# Sequence edits to a minibinder against YfbV

The target is the UPF0208 membrane protein YfbV from Idiomarinaceae.

Target sequence: MSRSFFAVLRDGKRYADKWPHHSVVAAMAESRIIPITRKAISWTPGIAVLNAALTWQFMPQEQLAPGLMLSLIMLSLPLQGLYWLGWRSRQPLKPMLRNWYKELRDKLRKQGVECQPQGEKGPEYMDLAIILRKALETLPPEEH

Starting binder sequence: SVLENVIESIKIVKELKRRASPKEYHLVYIVTFILFLKNMDAFLNFVGDVSDDEFEYKFKLKRGEHPPPLPPYKQEFLEFVHLL

Folding the sequences together gives this model.
């Protein structure tokens, strides 16, 4: 079943909230996109309104369409970030990440912590975020 | 083919930006947005693929391996993203 637009955005927020703030995942796009998306949610409405007001007040009529379109594109930025995160969260893990998930799961099982993936056809990126957060809380840093 | 669509869209936007006069800026914005919407799945996948490749490269380095570097077009995208 395909997800509605709003369901994808909700999944994106859930994924952002679970994603660990740790150097072990610093290279992944989530570590950069999540803070950018949060900043965009905070700052973009104000900047877009200011740009629209300045465009309306000071720009020649030829420039009104591009200026107002820029404000609309700015307002779409937080939605684009959340959409990518929500879409990403339900994708199956690539082989290397799938193997890493299994390694973390096995290490956590030795500590008595059980993790079951939510994906029907194997672990998804959301499952990786969840298990990695548990591993960081439970295992010493060198075992990651 | 999907990757080729993303690369071609980027080239189209760069050429339009280079050639655009001030009166044509709204056309550049509109074309960029339309190309993004038409190729949304391709752009979503491209960002994900580059992210996973960079992580795999650094993950293997941390474990003492010597993986090959990423292709230049992916490396250029990563450099652009790091400036943000």

All structures and outcomes below are computational predictions, and none has been tested experimentally.

## 1. G48D

For the G48D variant, binding is expected to be weaker than that of the starting sequence, which serves as the first working design. G48, in binder helix 2, forms a backbone hydrogen bond to target R88. Aspartate could in principle pair with that arginine, but the variant cannot be placed reliably on the target, and there may be too little room for the added side chain. G48 is retained.

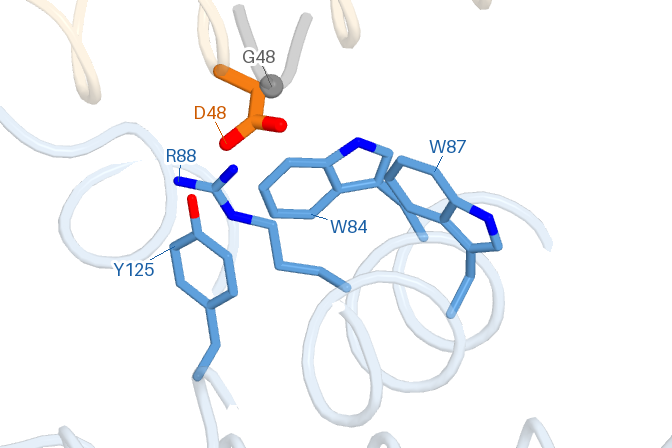
G48D overlaid on the earlier design's pose, with the old side chain in gray, the new one in orange, and target W84, W87, R88 and Y125 in blue. The close-ups each come from a single predicted structure, whose polar contacts are dashed; the text follows the consensus of the predictions, so the two can differ.

## 2. F55D

The prediction for F55D is that it greatly reduces binding. In the working design, this helix 2 phenylalanine rests against target M28, M96, L97 and W100. The variant has no dependable binding geometry, probably because a short, charged side chain cannot replace an aromatic ring in such hydrophobic surroundings. The edit is dropped.

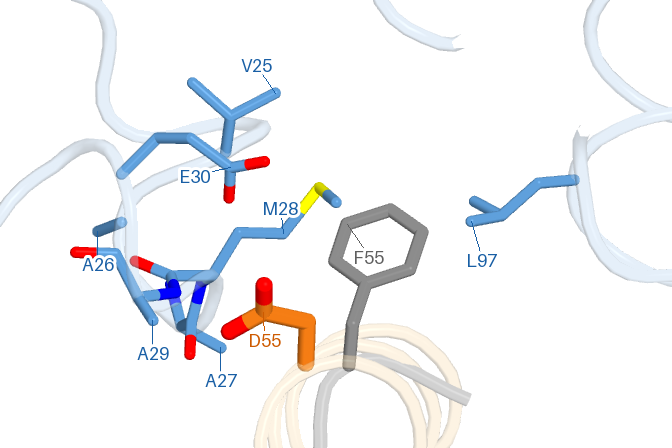
F55D overlaid on the earlier design's pose, with target residues including A27, M28, A29 and L97.

## 3. L44V

The L44V variant's predicted affinity for the target decreases. L44, in binder helix 2, contacts target Y83, W84 and W87 and forms a backbone hydrogen bond to W84. The variant's placement is uncertain, but valine's shorter reach and lower helix propensity could both weaken the fit against these aromatic rings. Leucine stays.

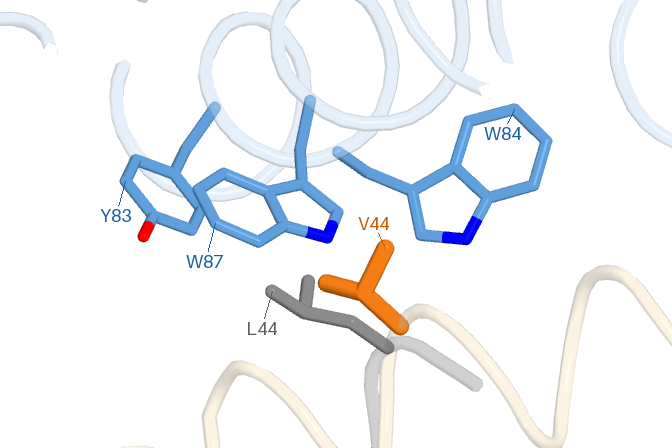
L44V beside target Y83, W84 and W87.

## 4. D52W

With D52W, binding is expected to be far weaker than the working design's. D52, in binder helix 2, forms salt bridges with target R88 and K94, lies against K94 and Y125, and hydrogen-bonds to Y125. No reliable arrangement emerges for the variant. Tryptophan removes the negative charge that suits this basic patch and adds considerable bulk, and either change could be responsible. D52 is kept.

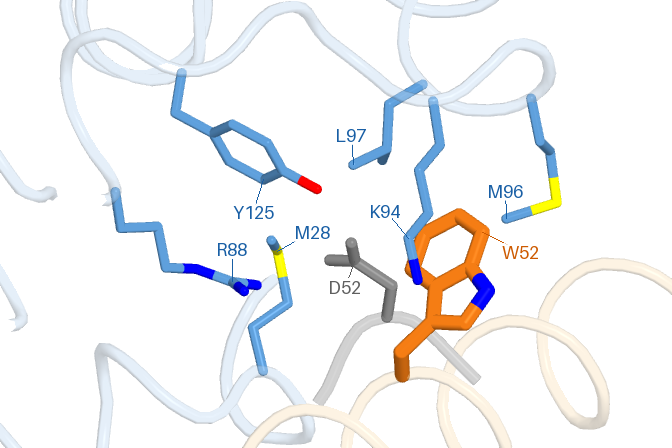
D52W among target residues including R88, K94 and Y125.

## 5. L37W

L37W is predicted to enhance binding. The original leucine in binder helix 2 has no consistent contact with the target, whereas tryptophan reaches target F5, S76, L79, Q80 and Y83. Its broad indole ring plausibly covers surface that leucine leaves unused.

Neighboring contacts also shift. Binder Y29 and F33 now meet target M69, and binder F36 meets target I73. Binder H26 loses target P66, and binder L44 loses target Y83 and W87. The L37W variant becomes the working design.

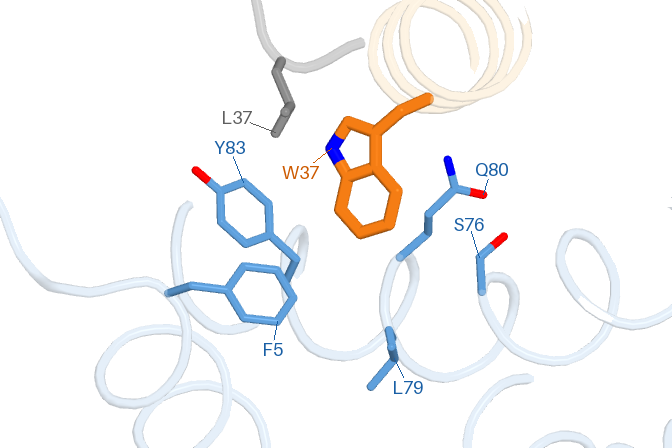
L37W with the old binder overlaid on the new pose, beside target F5, S76, L79, Q80 and Y83.

## 6. F33M/G48M/R63K

The F33M/G48M/R63K variant's computed affinity falls sharply. All three positions lie in binder helix 2. In the working design, F33 contacts target M69 and I73, G48 grazes target A29, W84 and R88, and R63 forms a salt bridge with target E103 while lying near the like charge of target K107. The variant cannot be positioned with confidence, and this design alone cannot assign the loss to any one edit. None is carried forward.

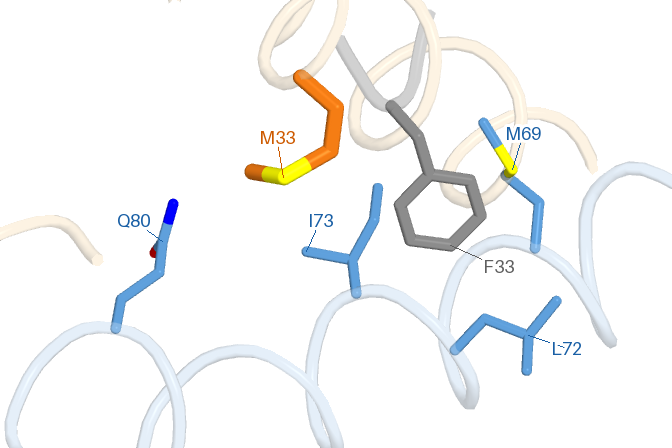
F33M in the variant overlaid on the earlier design's pose, with target M69, L72, I73 and Q80.

## 7. F33M

For F33M alone, binding is expected to be far weaker than the working design's. Phenylalanine sits against target M69 and I73, but methionine only brushes target S76. Binder F36 also loses target I73 and L77, and binder W37 loses target L79. New contacts from binder L44 to target Y83 and W87, and from binder V47 to target W84, evidently do not compensate.

The rigid ring appears to seat this stretch of helix in a way that flexible methionine cannot. F33M could therefore account for the loss in design 6, although that does not show the other two edits to be harmless. F33 stays.

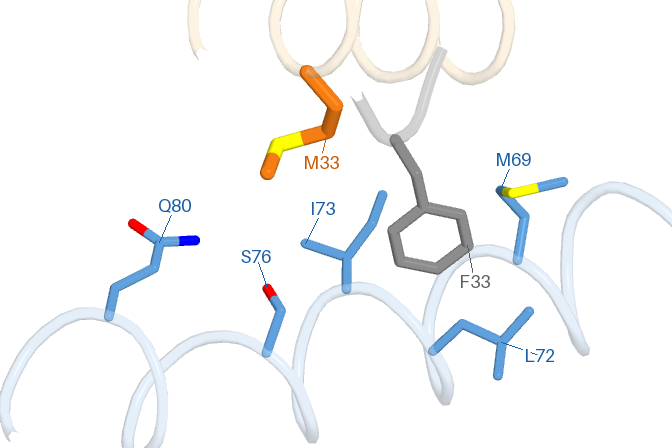
F33M with target M69, L72, I73, S76 and Q80.

## 8. S51M

The prediction for S51M is that it enhances binding. Serine at this helix 2 position touches target M28 and A29, while methionine contacts target A29 and R32, possibly because its longer nonpolar chain can lie along the arginine's aliphatic portion.

Backbone hydrogen bonds appear from binder W37 to target Q80 and from binder V81 to target R32. Binder N45 loses target W87, and target K94 loses its salt bridge with binder D49 and its packing with binder D52. The gain may reflect this wider adjustment as well as the methionine itself. S51M joins the working design.

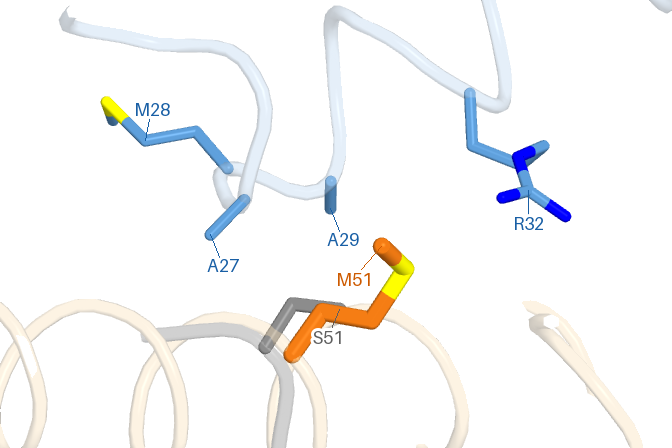
S51M with target A27, M28, A29 and R32.

## 9. L27K/F46E/H82R

The L27K/F46E/H82R variant's modelled affinity increases. Binder positions 27 and 46, in helix 2, make no persistent target contact before or after the edits. In helix 3, H82 only skims target R32, whereas R82 forms a backbone hydrogen bond to it, as does the binder's terminal L84. Target Q80 loses its hydrogen bond with binder W37 and its contact with binder L44.

Better placement of the binder's C-terminus could explain the gain, as could replacing two hydrophobic residues outside the interface with charged ones. The contributions are not separated, and all three edits enter the working design.

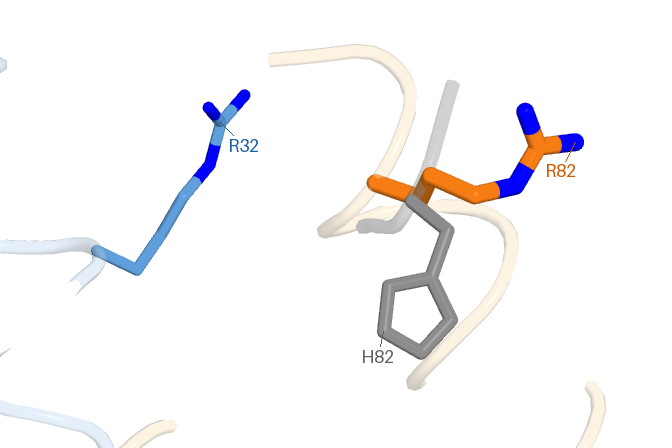
H82R beside target R32.

## 10. F36H

For the F36H variant, binding is expected to be on par with the working design's. F36, in binder helix 2, contacts target I73 and L77. Histidine keeps I73, gives up L77 and hydrogen-bonds to target S76, while binder W37 and L44 regain their interactions with target Q80. These additions seem to balance the lost hydrophobic contact. The edit is not adopted.

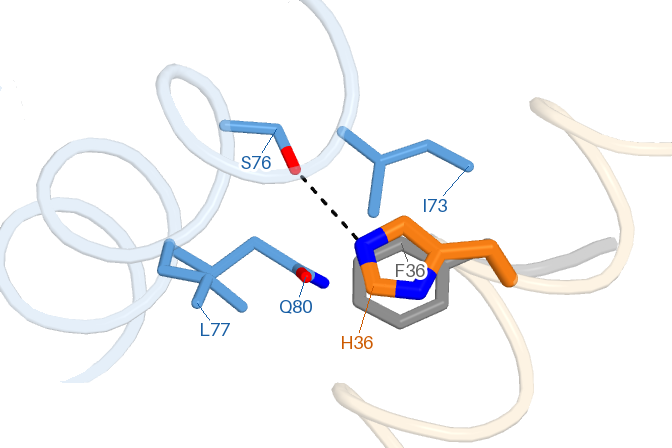
F36H with target I73, S76, L77 and Q80.

## 11. F36I/F55Y/E56R

F36I/F55Y/E56R is predicted to reduce binding substantially. Along helix 2 of the working design, F36 contacts target I73 and L77, F55 nestles among target A27, M28, M96, L97 and W100, and E56 touches target M96. The variant's new contacts are unknown because its placement is unreliable. A lost ring at 36, a hydroxyl in nonpolar surroundings at 55 and a reversed charge at 56 are all possible causes. The edits are discarded.

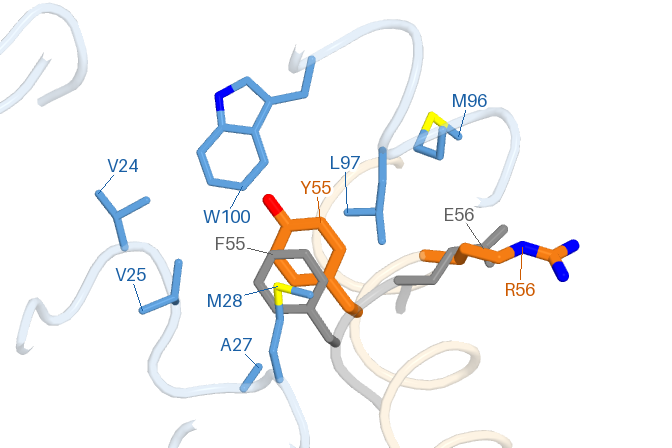
F55Y and E56R with target residues including M28, M96, L97 and W100.

## 12. L44S

The L44S variant's predicted affinity decreases. Both leucine and serine at this helix 2 position touch target W84, so the contacts do not explain the difference. Taken with L44V, the result suggests that leucine's larger nonpolar surface or stronger helix preference matters here. The working design is unchanged.

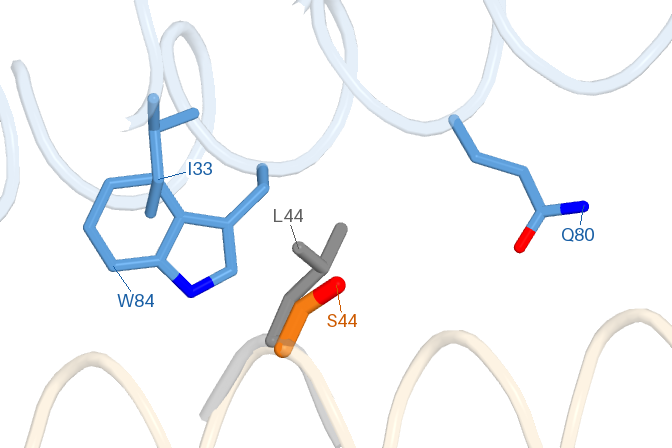
L44S with target I33, Q80 and W84.

## 13. L84Y

With L84Y, binding is expected to be weaker than the working design's. L84, in the binder's terminal loop, forms a backbone hydrogen bond to target R32. Tyrosine makes only marginal contact there, and the backbone bond from binder R82 to the same arginine also disappears. The side chain may influence how the terminal backbone lies against the target. L84 is retained.

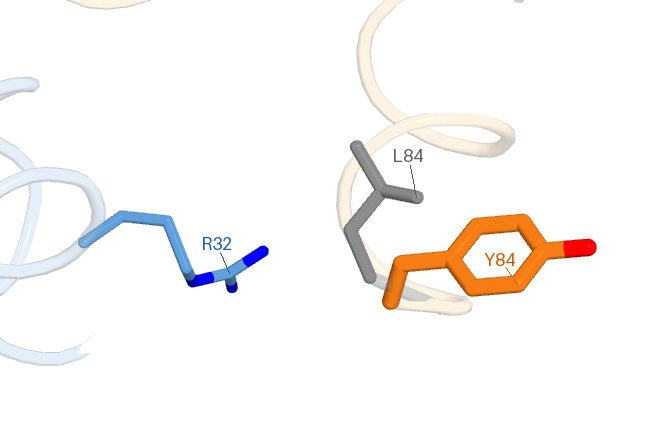
L84Y beside target R32.

## 14. R82E

The prediction for R82E is that it leaves binding about the same. Glutamate at this helix 3 position keeps the backbone hydrogen bond that arginine makes to target R32. Tolerance of a charge reversal fits an interaction made through the main chain, and suggests that the gain in design 9 does not depend on a positive charge here. The working design keeps R82.

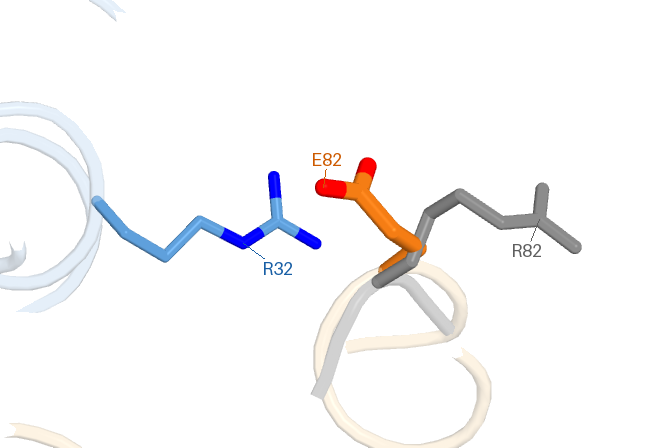
R82E beside target R32.

## 15. L84Q

The L84Q variant's computed affinity decreases. Like tyrosine, glutamine at the binder's terminus loses the backbone hydrogen bond to target R32 and keeps only a glancing contact. Binder W37 regains its backbone bond to target Q80, apparently without making up the difference. Two dissimilar replacements give the same result, suggesting that leucine helps position the chain end. The edit is dropped.

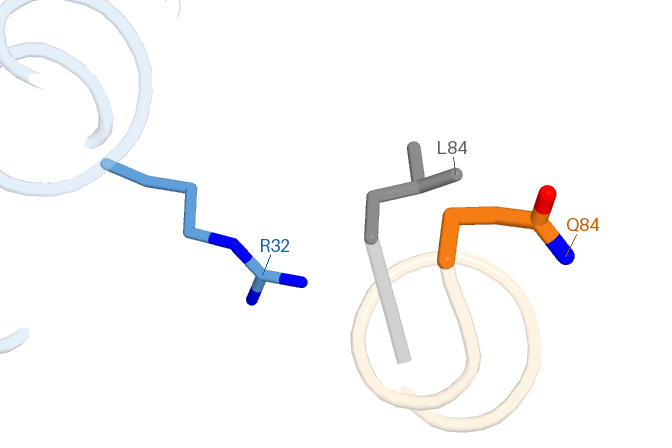
L84Q beside target R32.

## 16. R18K/F36H/V81I

For R18K/F36H/V81I, binding is expected to be comparable to the working design's. Binder position 18, in helix 1, has no lasting target contact with either side chain. H36 again trades contact with target L77 for a hydrogen bond to S76 while keeping I73, and binder W37 and L44 again engage target Q80. In helix 3, I81 preserves valine's backbone bond to target R32 and adds packing against it. Since F36H alone is about neutral, the other two edits appear to have little net effect. None is adopted.

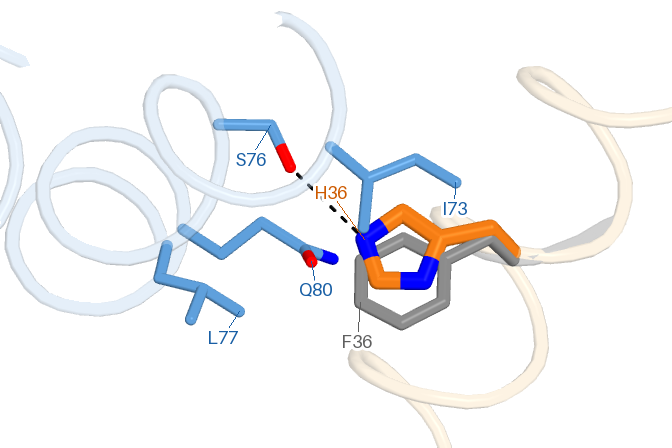
F36H beside target I73, S76, L77 and Q80.

## 17. L83Y

The L83Y variant's predicted affinity is maintained. Leucine and tyrosine at this position in binder helix 3 both scarcely reach target R32, so the larger ring seems to find no additional surface to cover. The working design keeps L83.

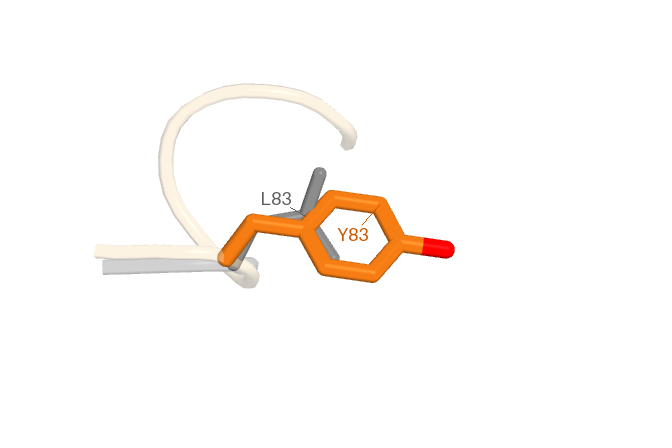
L83Y, with no target residue close enough to be drawn.

## Final design and interface preferences

The best design is design 9, which carries L27K/L37W/F46E/S51M/H82R. It is predicted to bind far more strongly than the starting sequence, and its interface is modelled with confidence.

Final binder sequence: SVLENVIESIKIVKELKRRASPKEYHKVYIVTFILFWKNMDAFLNEVGDVMDDEFEYKFKLKRGEHPPPLPPYKQEFLEFVRLL

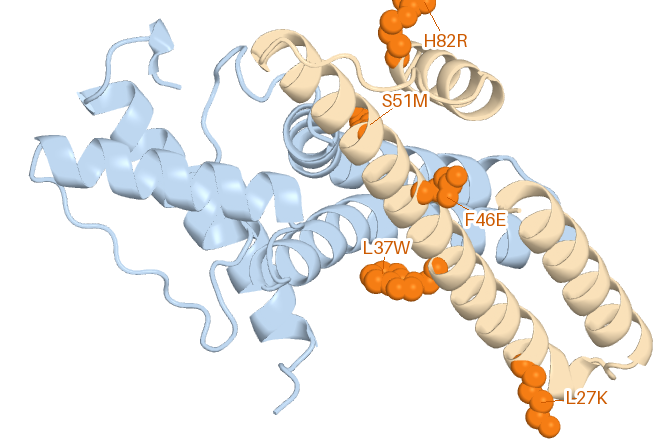
The whole final complex, with the target in pale blue, the binder in pale orange, and side chains that differ from the start as orange spheres.

The predictions favor an interface carried mainly by binder helix 2, with aromatic residues at three positions. F33 lies against target M69, I73 and S76, W37 spans target F5, S76, L79, Q80 and Y83, and F55 occupies the hydrophobic patch around target M28, M96, L97 and W100. Between them, leucine is preferred at binder position 44 against target W84, and methionine over serine at 51 against target A29 and R32. The acidic D52 suits target R88 and K94, while binder position 36 accepts phenylalanine or histidine.

At the binder's C-terminus, the predictions favor backbone hydrogen bonds from positions 81, 82 and 84 to target R32. Positions 82 and 83 tolerate the alternatives tried on the final design, but 84 does best as leucine. The changes to avoid, as modelled, are aspartate at binder position 48 or 55, methionine at 33, valine or serine at 44, tryptophan at 52, and tyrosine or glutamine at 84.